Engineer: What surface of the target does the binder cover?

Analyst: A patch of beta strands, with neighbouring helices and loops, on an archaeal transcriptional regulator of the Lrp/AsnC family. All structures and binding effects here are computed, not measured.

Engineer: The target sequence is: MAKLSKAKRGKKRWIGLMIDQKPISRSILEEKIDETMQGIDWKLYDLVGSDLHTVAILKTSLGDSQEAKDRINSIEGISTLTTSGKIRLVRERLSINK

The starting design, a 68-residue minibinder, is: DELLEEVFYQILDLMQALRNLKKAIIAFAKDPGSERKKEAVFIHAMMFGFDKEELSETIDEYIKEVSQ

A model of the two together, with the target as the first chain:
Amino acid sequence: MAKLSKAKRGKKRWIGLMIDQKPISRSILEEKIDETMQGIDWKLYDLVGSDLHTVAILKTSLGDSQEAKDRINSIEGISTLTTSGKIRLVRERLSINK
Amino acid sequence: DELLEEVFYQILDLMQALRNLKKAIIAFAKDPGSERKKEAVFIHAMMFGFDKEELSETIDEYIKEVSQ
């Protein structure tokens, strides 16, 4: 479990997700995430579907990042791909053009 | 030391990504005809900077071997 300092409470992490399903609505995906993410402050950013997969970006605090990843990876059909403190790097790794 | 903590977090992130890549590979090996699972391996592997063409060649060799 990561140690939090006062300086790290404001830091954020963007987590790239892969959903192994047909394109899913934002509201349905958020509901699935919310069911497992009680007590964690999160927000869903990009949601990009293709014929085979859906990718998305989840924002959390630095302090919640590892717990959030553990919970997300417990959802069937959803996995984390990459994490960064910079959303631009996550978008680049996921090939999201913004 | 903030630099050491940042490196530690990056290592933890890579370890999780590697675990998920392994899961994707295992799932594909159990169902090598699945285009969805094949693409999942590519997507997870690209997070580690694998060359797409080189990886594709390795996968094609695997499929050829298991179909013998």
């Amino acid at each position: 479990m990561a140690k939090l300092s006062k300086a790290k409470r404001g830091k954020k992490r963007w987590i790239g997700l892969m959903i192994d399903q047909k394109p899913i609505s934002r509201s349905i995906l958020e509901e699935k995430i919310d069911e497992t993410m009680q007590g964690i402050d999160w927000k869903l950013y990009d949601l990009v579907g293709s014929d085979l997969h859906t990718v998305a970006i989840l924002k959390t605090s630095l302090g919640d990042s590892q717990e959030a990843k553990d919970r997300i990876n417990s959802i069937e059909g959803i996995s984390t791909l990459t994490t960064s403190g910079k959303i631009r790097l996550v978008r680049e790794r996921l090939s999201i053009n913004k | 030391d903030e630099l050491l903590e940042e490196v530690f977090y990056q290592i933890l992130d890579l370890m999780q990504a590697l675990r998920n890549l392994k899961k994707a590979i295992i799932a594909f090996a159990k169902d090598p005809g699945s285009e969805r699972k094949k693409e999942a391996v590519f997507i997870h592997a690209m997070m580690f900077g694998f060359d797409k063409e080189e990886l594709s060649e390795t996968i094609d060799e695997y499929i050829k071997e298991v179909s013998q």

What would you expect from mutating the binder's tyrosine 9 to asparagine and asparagine 20 to tyrosine in helix 1, plus methionine 47 to tyrosine in helix 2?

Analyst: The starting design has no reliable placement on the target, so its contacts are unknown. Expect weaker binding, likely. The mutant is also unplaced, leaving the loss unexplained, and the start remains the working design.

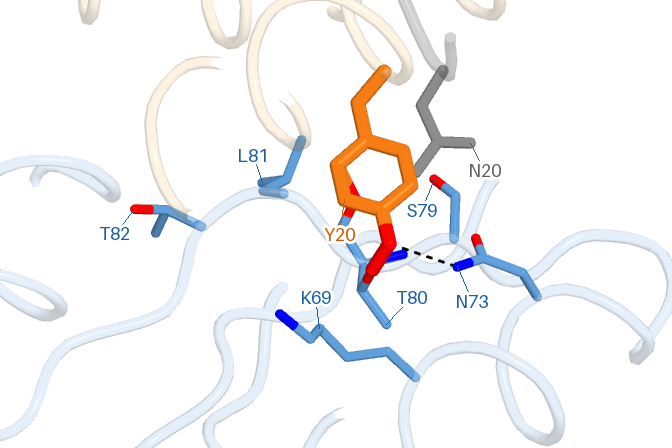
Asparagine 20 to tyrosine, with the old side chain gray, the new one orange and target residues, including Lys69, Asn73 and Thr80, blue. Here and below, any dashes link polar atoms that lie close in one sampled model; the text counts only contacts that most of the models share.

Engineer: Is a mutant with aspartate 13 to glutamine, glutamate 35 to valine and glutamate 39 to serine predicted to bind worse?

Analyst: Yes, worse. It removes negative charge from both helices, but without a dependable pose I can't tie that to any contact.

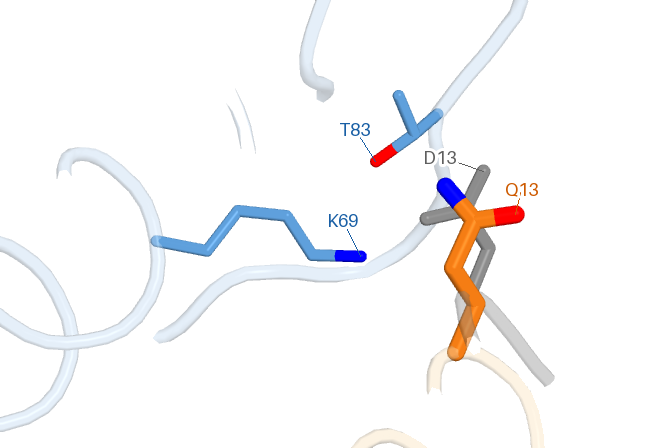
Aspartate 13 to glutamine, with target Lys69 and Thr83.

Engineer: Is glutamine 16 to aspartate with arginine 19 to isoleucine, both in helix 1, expected to keep, gain or lose binding?

Analyst: Likely to keep it. The helix becomes more negative, its placement stays uncertain, and neither mutation is retained.

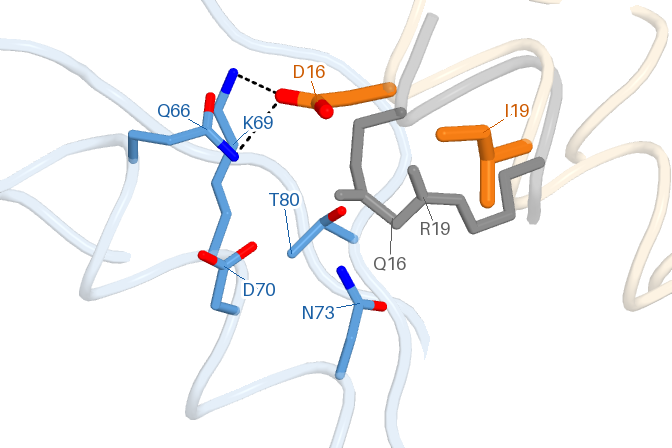
Glutamine 16 to aspartate and arginine 19 to isoleucine, with target Lys69, Asp70 and Asn73.

Engineer: Do leucine 12 to arginine, asparagine 20 to tyrosine and glutamate 35 to alanine strengthen or weaken the modelled complex?

Analyst: They weaken it in the prediction, with no settled pose to explain why. The first mutant also carries Tyr20, but neither isolates it.

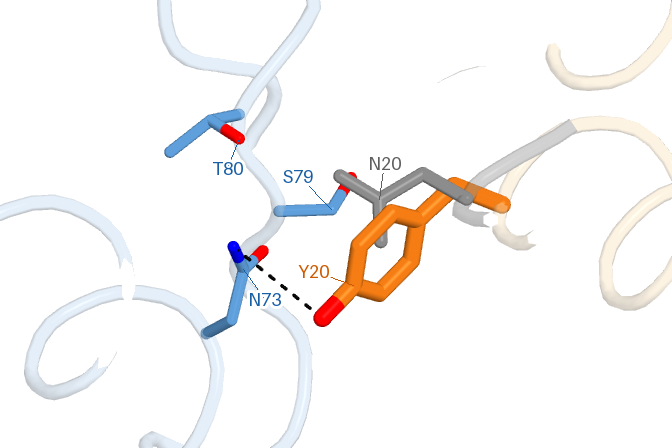
Asparagine 20 to tyrosine, with target Asn73, Ser79 and Thr80.

Engineer: Would predicted binding be better or worse after leucine 3 to methionine, early in helix 1?

Analyst: Neither, it should be similar. One hydrophobic side chain replaces another, the pose remains unresolved, and the working design stands.

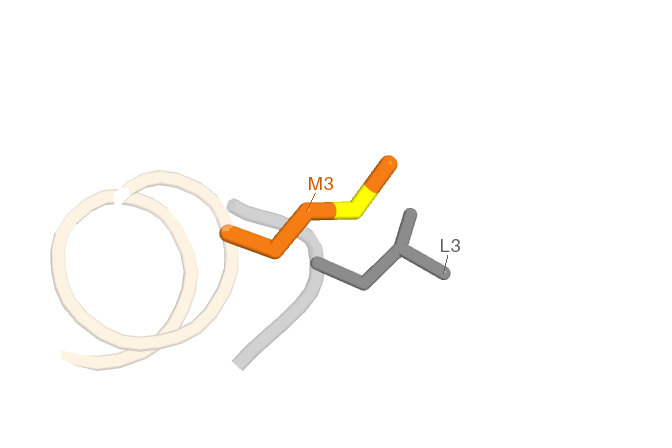
Leucine 3 to methionine, with no target residue close enough to draw.

Engineer: Will glutamate 2 to methionine in helix 1 and arginine 36 to asparagine in helix 2 let the modelled binder engage more strongly?

Analyst: No, about as strongly, by prediction. Removing these opposite charges brings no clear pose, and both mutations are dropped.

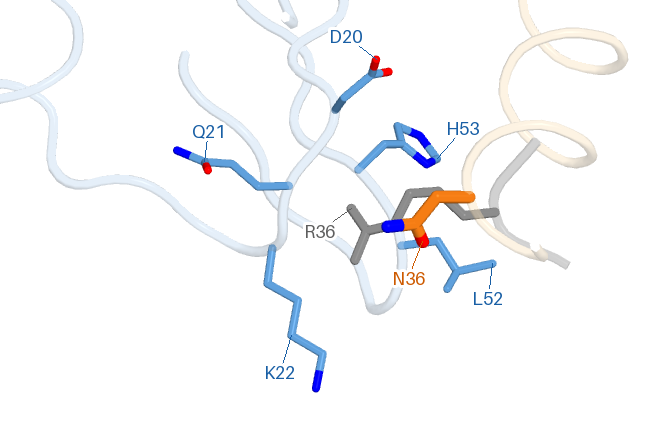
Arginine 36 to asparagine, with target Asp20, Leu52 and His53.

Engineer: What would you expect from glutamine 16 to serine alone?

Analyst: Expect roughly unchanged binding. A shorter polar side chain doesn't settle the binder, so the start is still the working design.

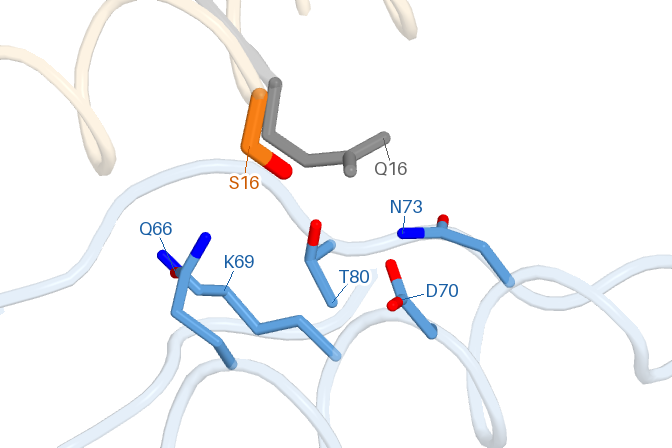
Glutamine 16 to serine, with target Lys69, Asn73 and Thr80.

Engineer: Is glutamine 16 to serine predicted to bind worse when paired with phenylalanine 42 to leucine in helix 2?

Analyst: No, the prediction is far better, and this becomes the working design. It has a defined pose, with binder Ser16 just grazing target Lys69, Asn73 and Thr80. Since serine alone changes little, the binder's Leu42 appears to matter, independently or with Ser16. It makes no lasting target contact, so perhaps the smaller side chain helps the binder's helices fit together.

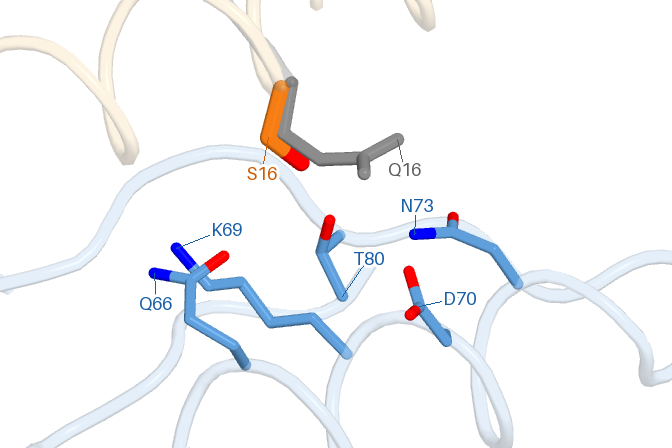
Glutamine 16 to serine, with target Gln66, Lys69, Asn73 and Thr80.

Engineer: Is phenylalanine 50 to tyrosine expected to keep, gain or lose binding?

Analyst: Binder Phe50, in helix 2, has no regular target partner. The mutant is predicted to keep its binding. The added hydroxyl finds no partner either, which may be why, and it isn't adopted.

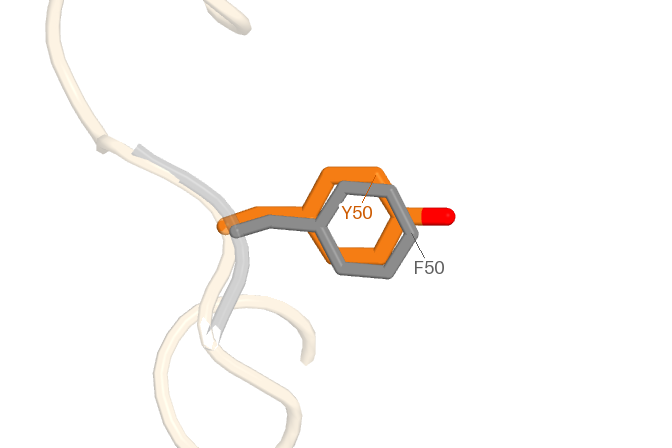
Phenylalanine 50 to tyrosine, with no target residue close enough to draw.

Engineer: Does histidine 44 to tyrosine strengthen or weaken the modelled complex?

Analyst: Binder His44, in helix 2, hydrogen-bonds to Ser79 and rests against Leu81 on a target strand. The mutation greatly weakens predicted binding and is discarded. The binder loses its defined pose, possibly because the larger ring doesn't fit against that strand.

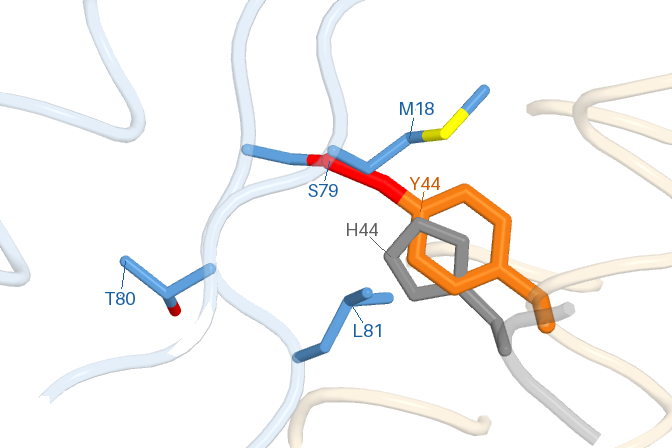
Histidine 44 to tyrosine, with target Met18, Ser79 and Leu81.

Engineer: Would predicted binding be better or worse after leucine 3 to methionine, aspartate 13 to phenylalanine and aspartate 31 to asparagine?

Analyst: Binder Asp13, in helix 1, forms a salt bridge with target Lys69, hydrogen-bonds to Gln66 and touches Thr83. The binder's Leu3 and loop residue Asp31 make no persistent target contact. Predicted binding is better, and all three mutations carry forward.

Binder Phe13 lies against target Ile15, Lys69 and the strand from Thr80 to Thr83, while the other new residues remain uninvolved. Binder Tyr9 trades target Leu62 for Gln66, and binder Leu12 gains a backbone hydrogen bond with target Lys69. The ring's broad packing may help, but this mutant doesn't isolate it.

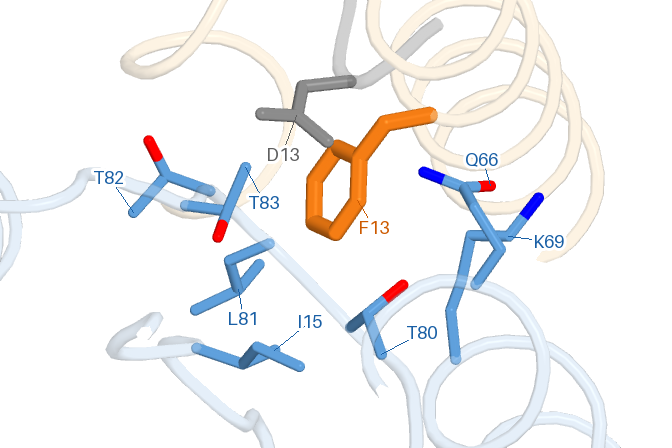
Aspartate 13 to phenylalanine, with target Ile15, Lys69 and Thr80 to Thr83.

Engineer: Will phenylalanine 50 to tyrosine let this working design engage more strongly in the model?

Analyst: Binder Phe50 still lacks a stable target contact. No, the mutant is predicted to engage far less strongly and is set aside. Its placement becomes uncertain. The contacts don't explain why a previously neutral mutation costs so much here.

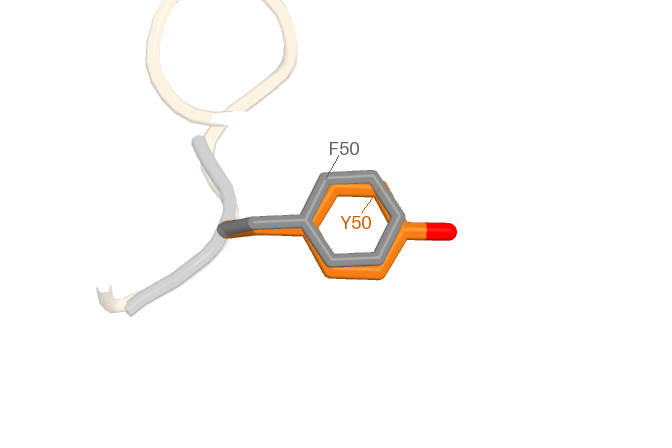
Phenylalanine 50 to tyrosine, laid onto the earlier design's pose, with no target residue close enough to draw.

Engineer: What would you expect from phenylalanine 13 to aspartate with lysine 38 to arginine?

Analyst: Binder Phe13 has that broad packing around the target strand, while Lys38 in binder helix 2 has no consistent partner. Expect weaker binding, likely, so the working design stays. Binder Asp13 regains its salt bridge with target Lys69, Arg38 finds no partner, and the backbone hydrogen bonds involving binder Tyr9 and Leu12 disappear. Losing the ring is a plausible cause, though the arginine could contribute.

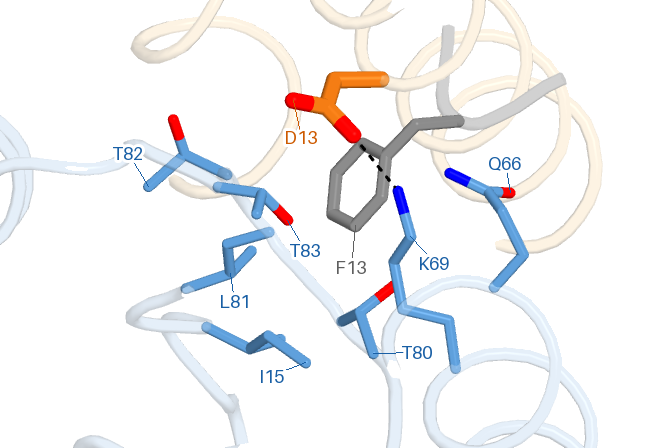
Phenylalanine 13 to aspartate, with target Ile15, Gln66, Lys69 and Thr83.

Engineer: Is a mutant with glycine 49 to valine and phenylalanine 50 to tyrosine predicted to bind worse?

Analyst: Neither of these helix 2 residues steadily touches the target beforehand. No, it is predicted to bind better, and it becomes the working design. The pose shifts: binder Tyr50 lies against target Arg93, and binder Phe13 now reaches target Arg13 and Leu62. Tyrosine alone fares far worse in the same background, so binder Val49 appears to make the difference without a target contact of its own. Replacing flexible glycine may steady or repack the helix.

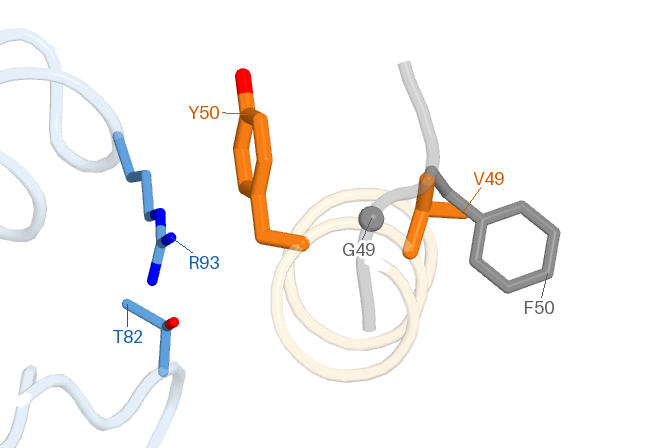
Glycine 49 to valine and phenylalanine 50 to tyrosine, with target Thr82 and Arg93 and the old binder laid onto the new pose.

Engineer: Is phenylalanine 13 to aspartate, alone, now expected to keep, gain or lose binding?

Analyst: The ring currently touches target Arg13, Leu62, Ser65, Lys69 and Thr83. The mutant is predicted to gain binding and carries forward. Binder Asp13 forms salt bridges with target Arg13 and Lys69, hydrogen-bonds to Gln66 and touches Thr83. Binder Glu6 switches from target Lys11 to Arg13, and binder Asp51 pairs with target Arg93, although hydrogen bonds to target Asn73 and Ser79 are lost.

The shifted pose probably suits a carboxylate because target Arg13 is now within reach. The earlier return to aspartate lacks that partner and includes another mutation.

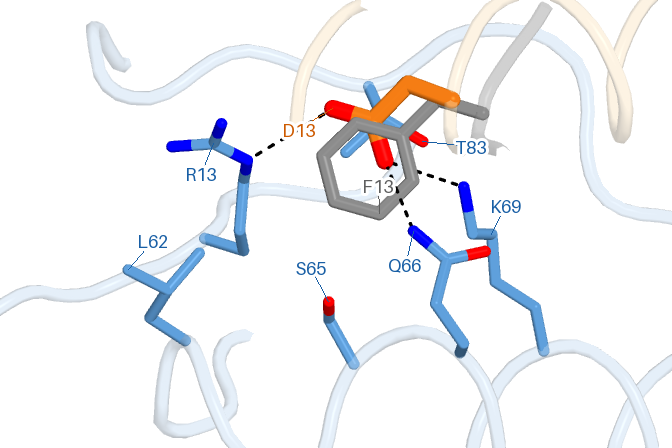
Phenylalanine 13 to aspartate, with target Arg13, Gln66, Lys69 and Thr83.

Engineer: Do histidine 44 to asparagine and aspartate 51 to glutamate strengthen or weaken the modelled complex?

Analyst: In binder helix 2, His44 rests on target Leu81, while Asp51 hydrogen-bonds to target Thr82 and pairs with Arg93. The mutations are predicted to do neither and aren't kept. Binder Asn44 only brushes target Leu81. Binder Glu51 loses the salt bridge, but holds target Thr82 and adds a hydrogen bond to the Thr83 backbone. Gains and losses may cancel.

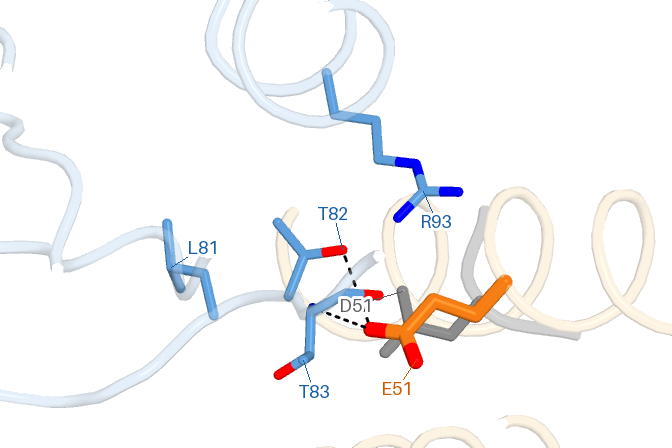
Aspartate 51 to glutamate, with target Thr82, Thr83 and Arg93.

Engineer: Would predicted binding be better or worse after aspartate 13 to threonine and tyrosine 50 to glutamate?

Analyst: Binder Asp13 bridges target Arg13 and Lys69 and bonds to Gln66, while binder Tyr50 leans on target Arg93. The prediction is far worse, so the working design stands. Binder Thr13 hydrogen-bonds to target Lys69 and touches Thr83, but cannot form salt bridges. Binder Glu50 touches target Arg93 without forming one. The lost charge at position 13 is a likely cause, though the missing ring may matter too.

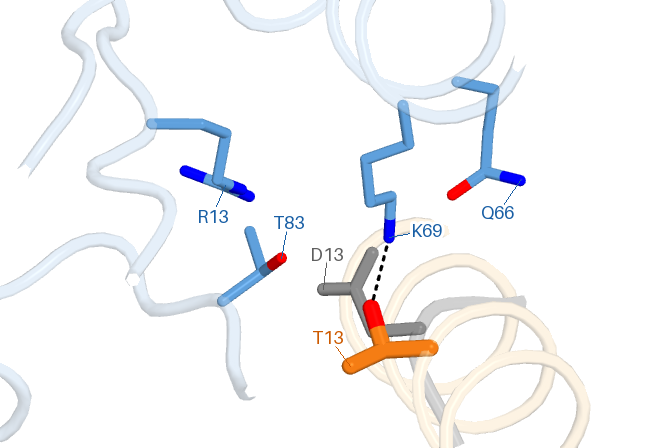
Aspartate 13 to threonine, with target Arg13, Gln66, Lys69 and Thr83.

Engineer: Will arginine 36 to glycine and aspartate 51 to methionine let the modelled binder engage more strongly?

Analyst: Binder Arg36 pairs with Asp20 and hydrogen-bonds to the Leu52 backbone, both in target loops. Binder Asp51 holds target Thr82 and Arg93. No, expect it to engage less strongly, so neither mutation stays. Glycine loses the loop contacts, and methionine merely lies against target Thr82 and Thr83. Lost salt bridges and hydrogen bonds probably account for this, but I can't separate the positions.

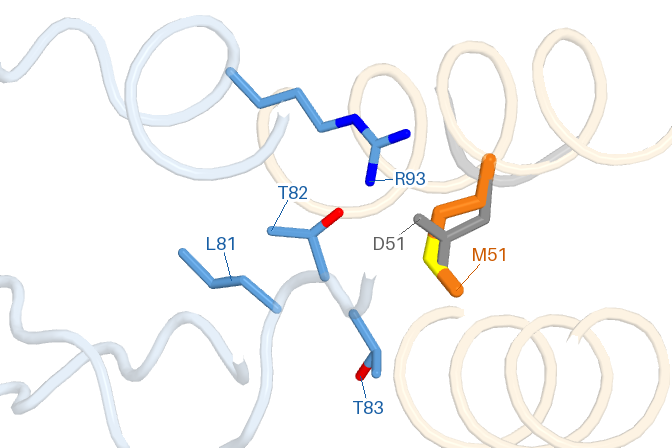
Aspartate 51 to methionine, with target Thr82, Thr83 and Arg93.

Engineer: Which design is best overall?

Analyst: The current working design, predicted to bind far better than the start and with a well-defined interface. It carries leucine 3 to methionine, glutamine 16 to serine, aspartate 31 to asparagine, phenylalanine 42 to leucine, glycine 49 to valine and phenylalanine 50 to tyrosine. Position 13 is aspartate again.

Its sequence is: DEMLEEVFYQILDLMSALRNLKKAIIAFAKNPGSERKKEAVLIHAMMFVYDKEELSETIDEYIKEVSQ

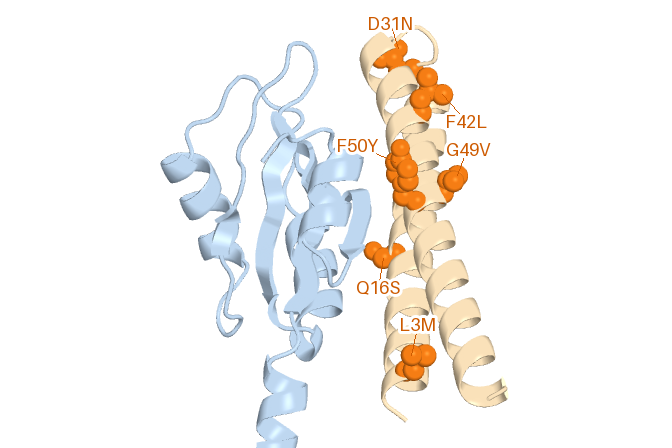
The whole final complex, with the target pale blue, the binder pale orange and side chains that differ from the start as orange spheres.

Engineer: So what does this target want from a binder?

Analyst: The predictions favor acidic side chains facing its basic ones: binder Asp13 at target Arg13 and Lys69, binder Glu6 at target Arg13, and binder Asp51 and Glu54 at target Arg93. Glutamate also seems tolerated at binder position 51. Along the strand, binder Ile43, His44 and Met47 cover target Leu81, and binder Asn20 hydrogen-bonds to target Thr80. Binder Arg36 supplies a positive charge for target Asp20.

Within the binder, they favor Leu42 alongside a small Ser16, and Val49 alongside the aromatic Tyr50. They disfavor tyrosine at 44, tyrosine at 50 without Val49, and the mutants that strip charge from 13, or from 36 and 51, in the final pose. Those preferences depend on context: position 13 favors aspartate over phenylalanine in the pose where it reaches the target's Arg13 as well as Lys69.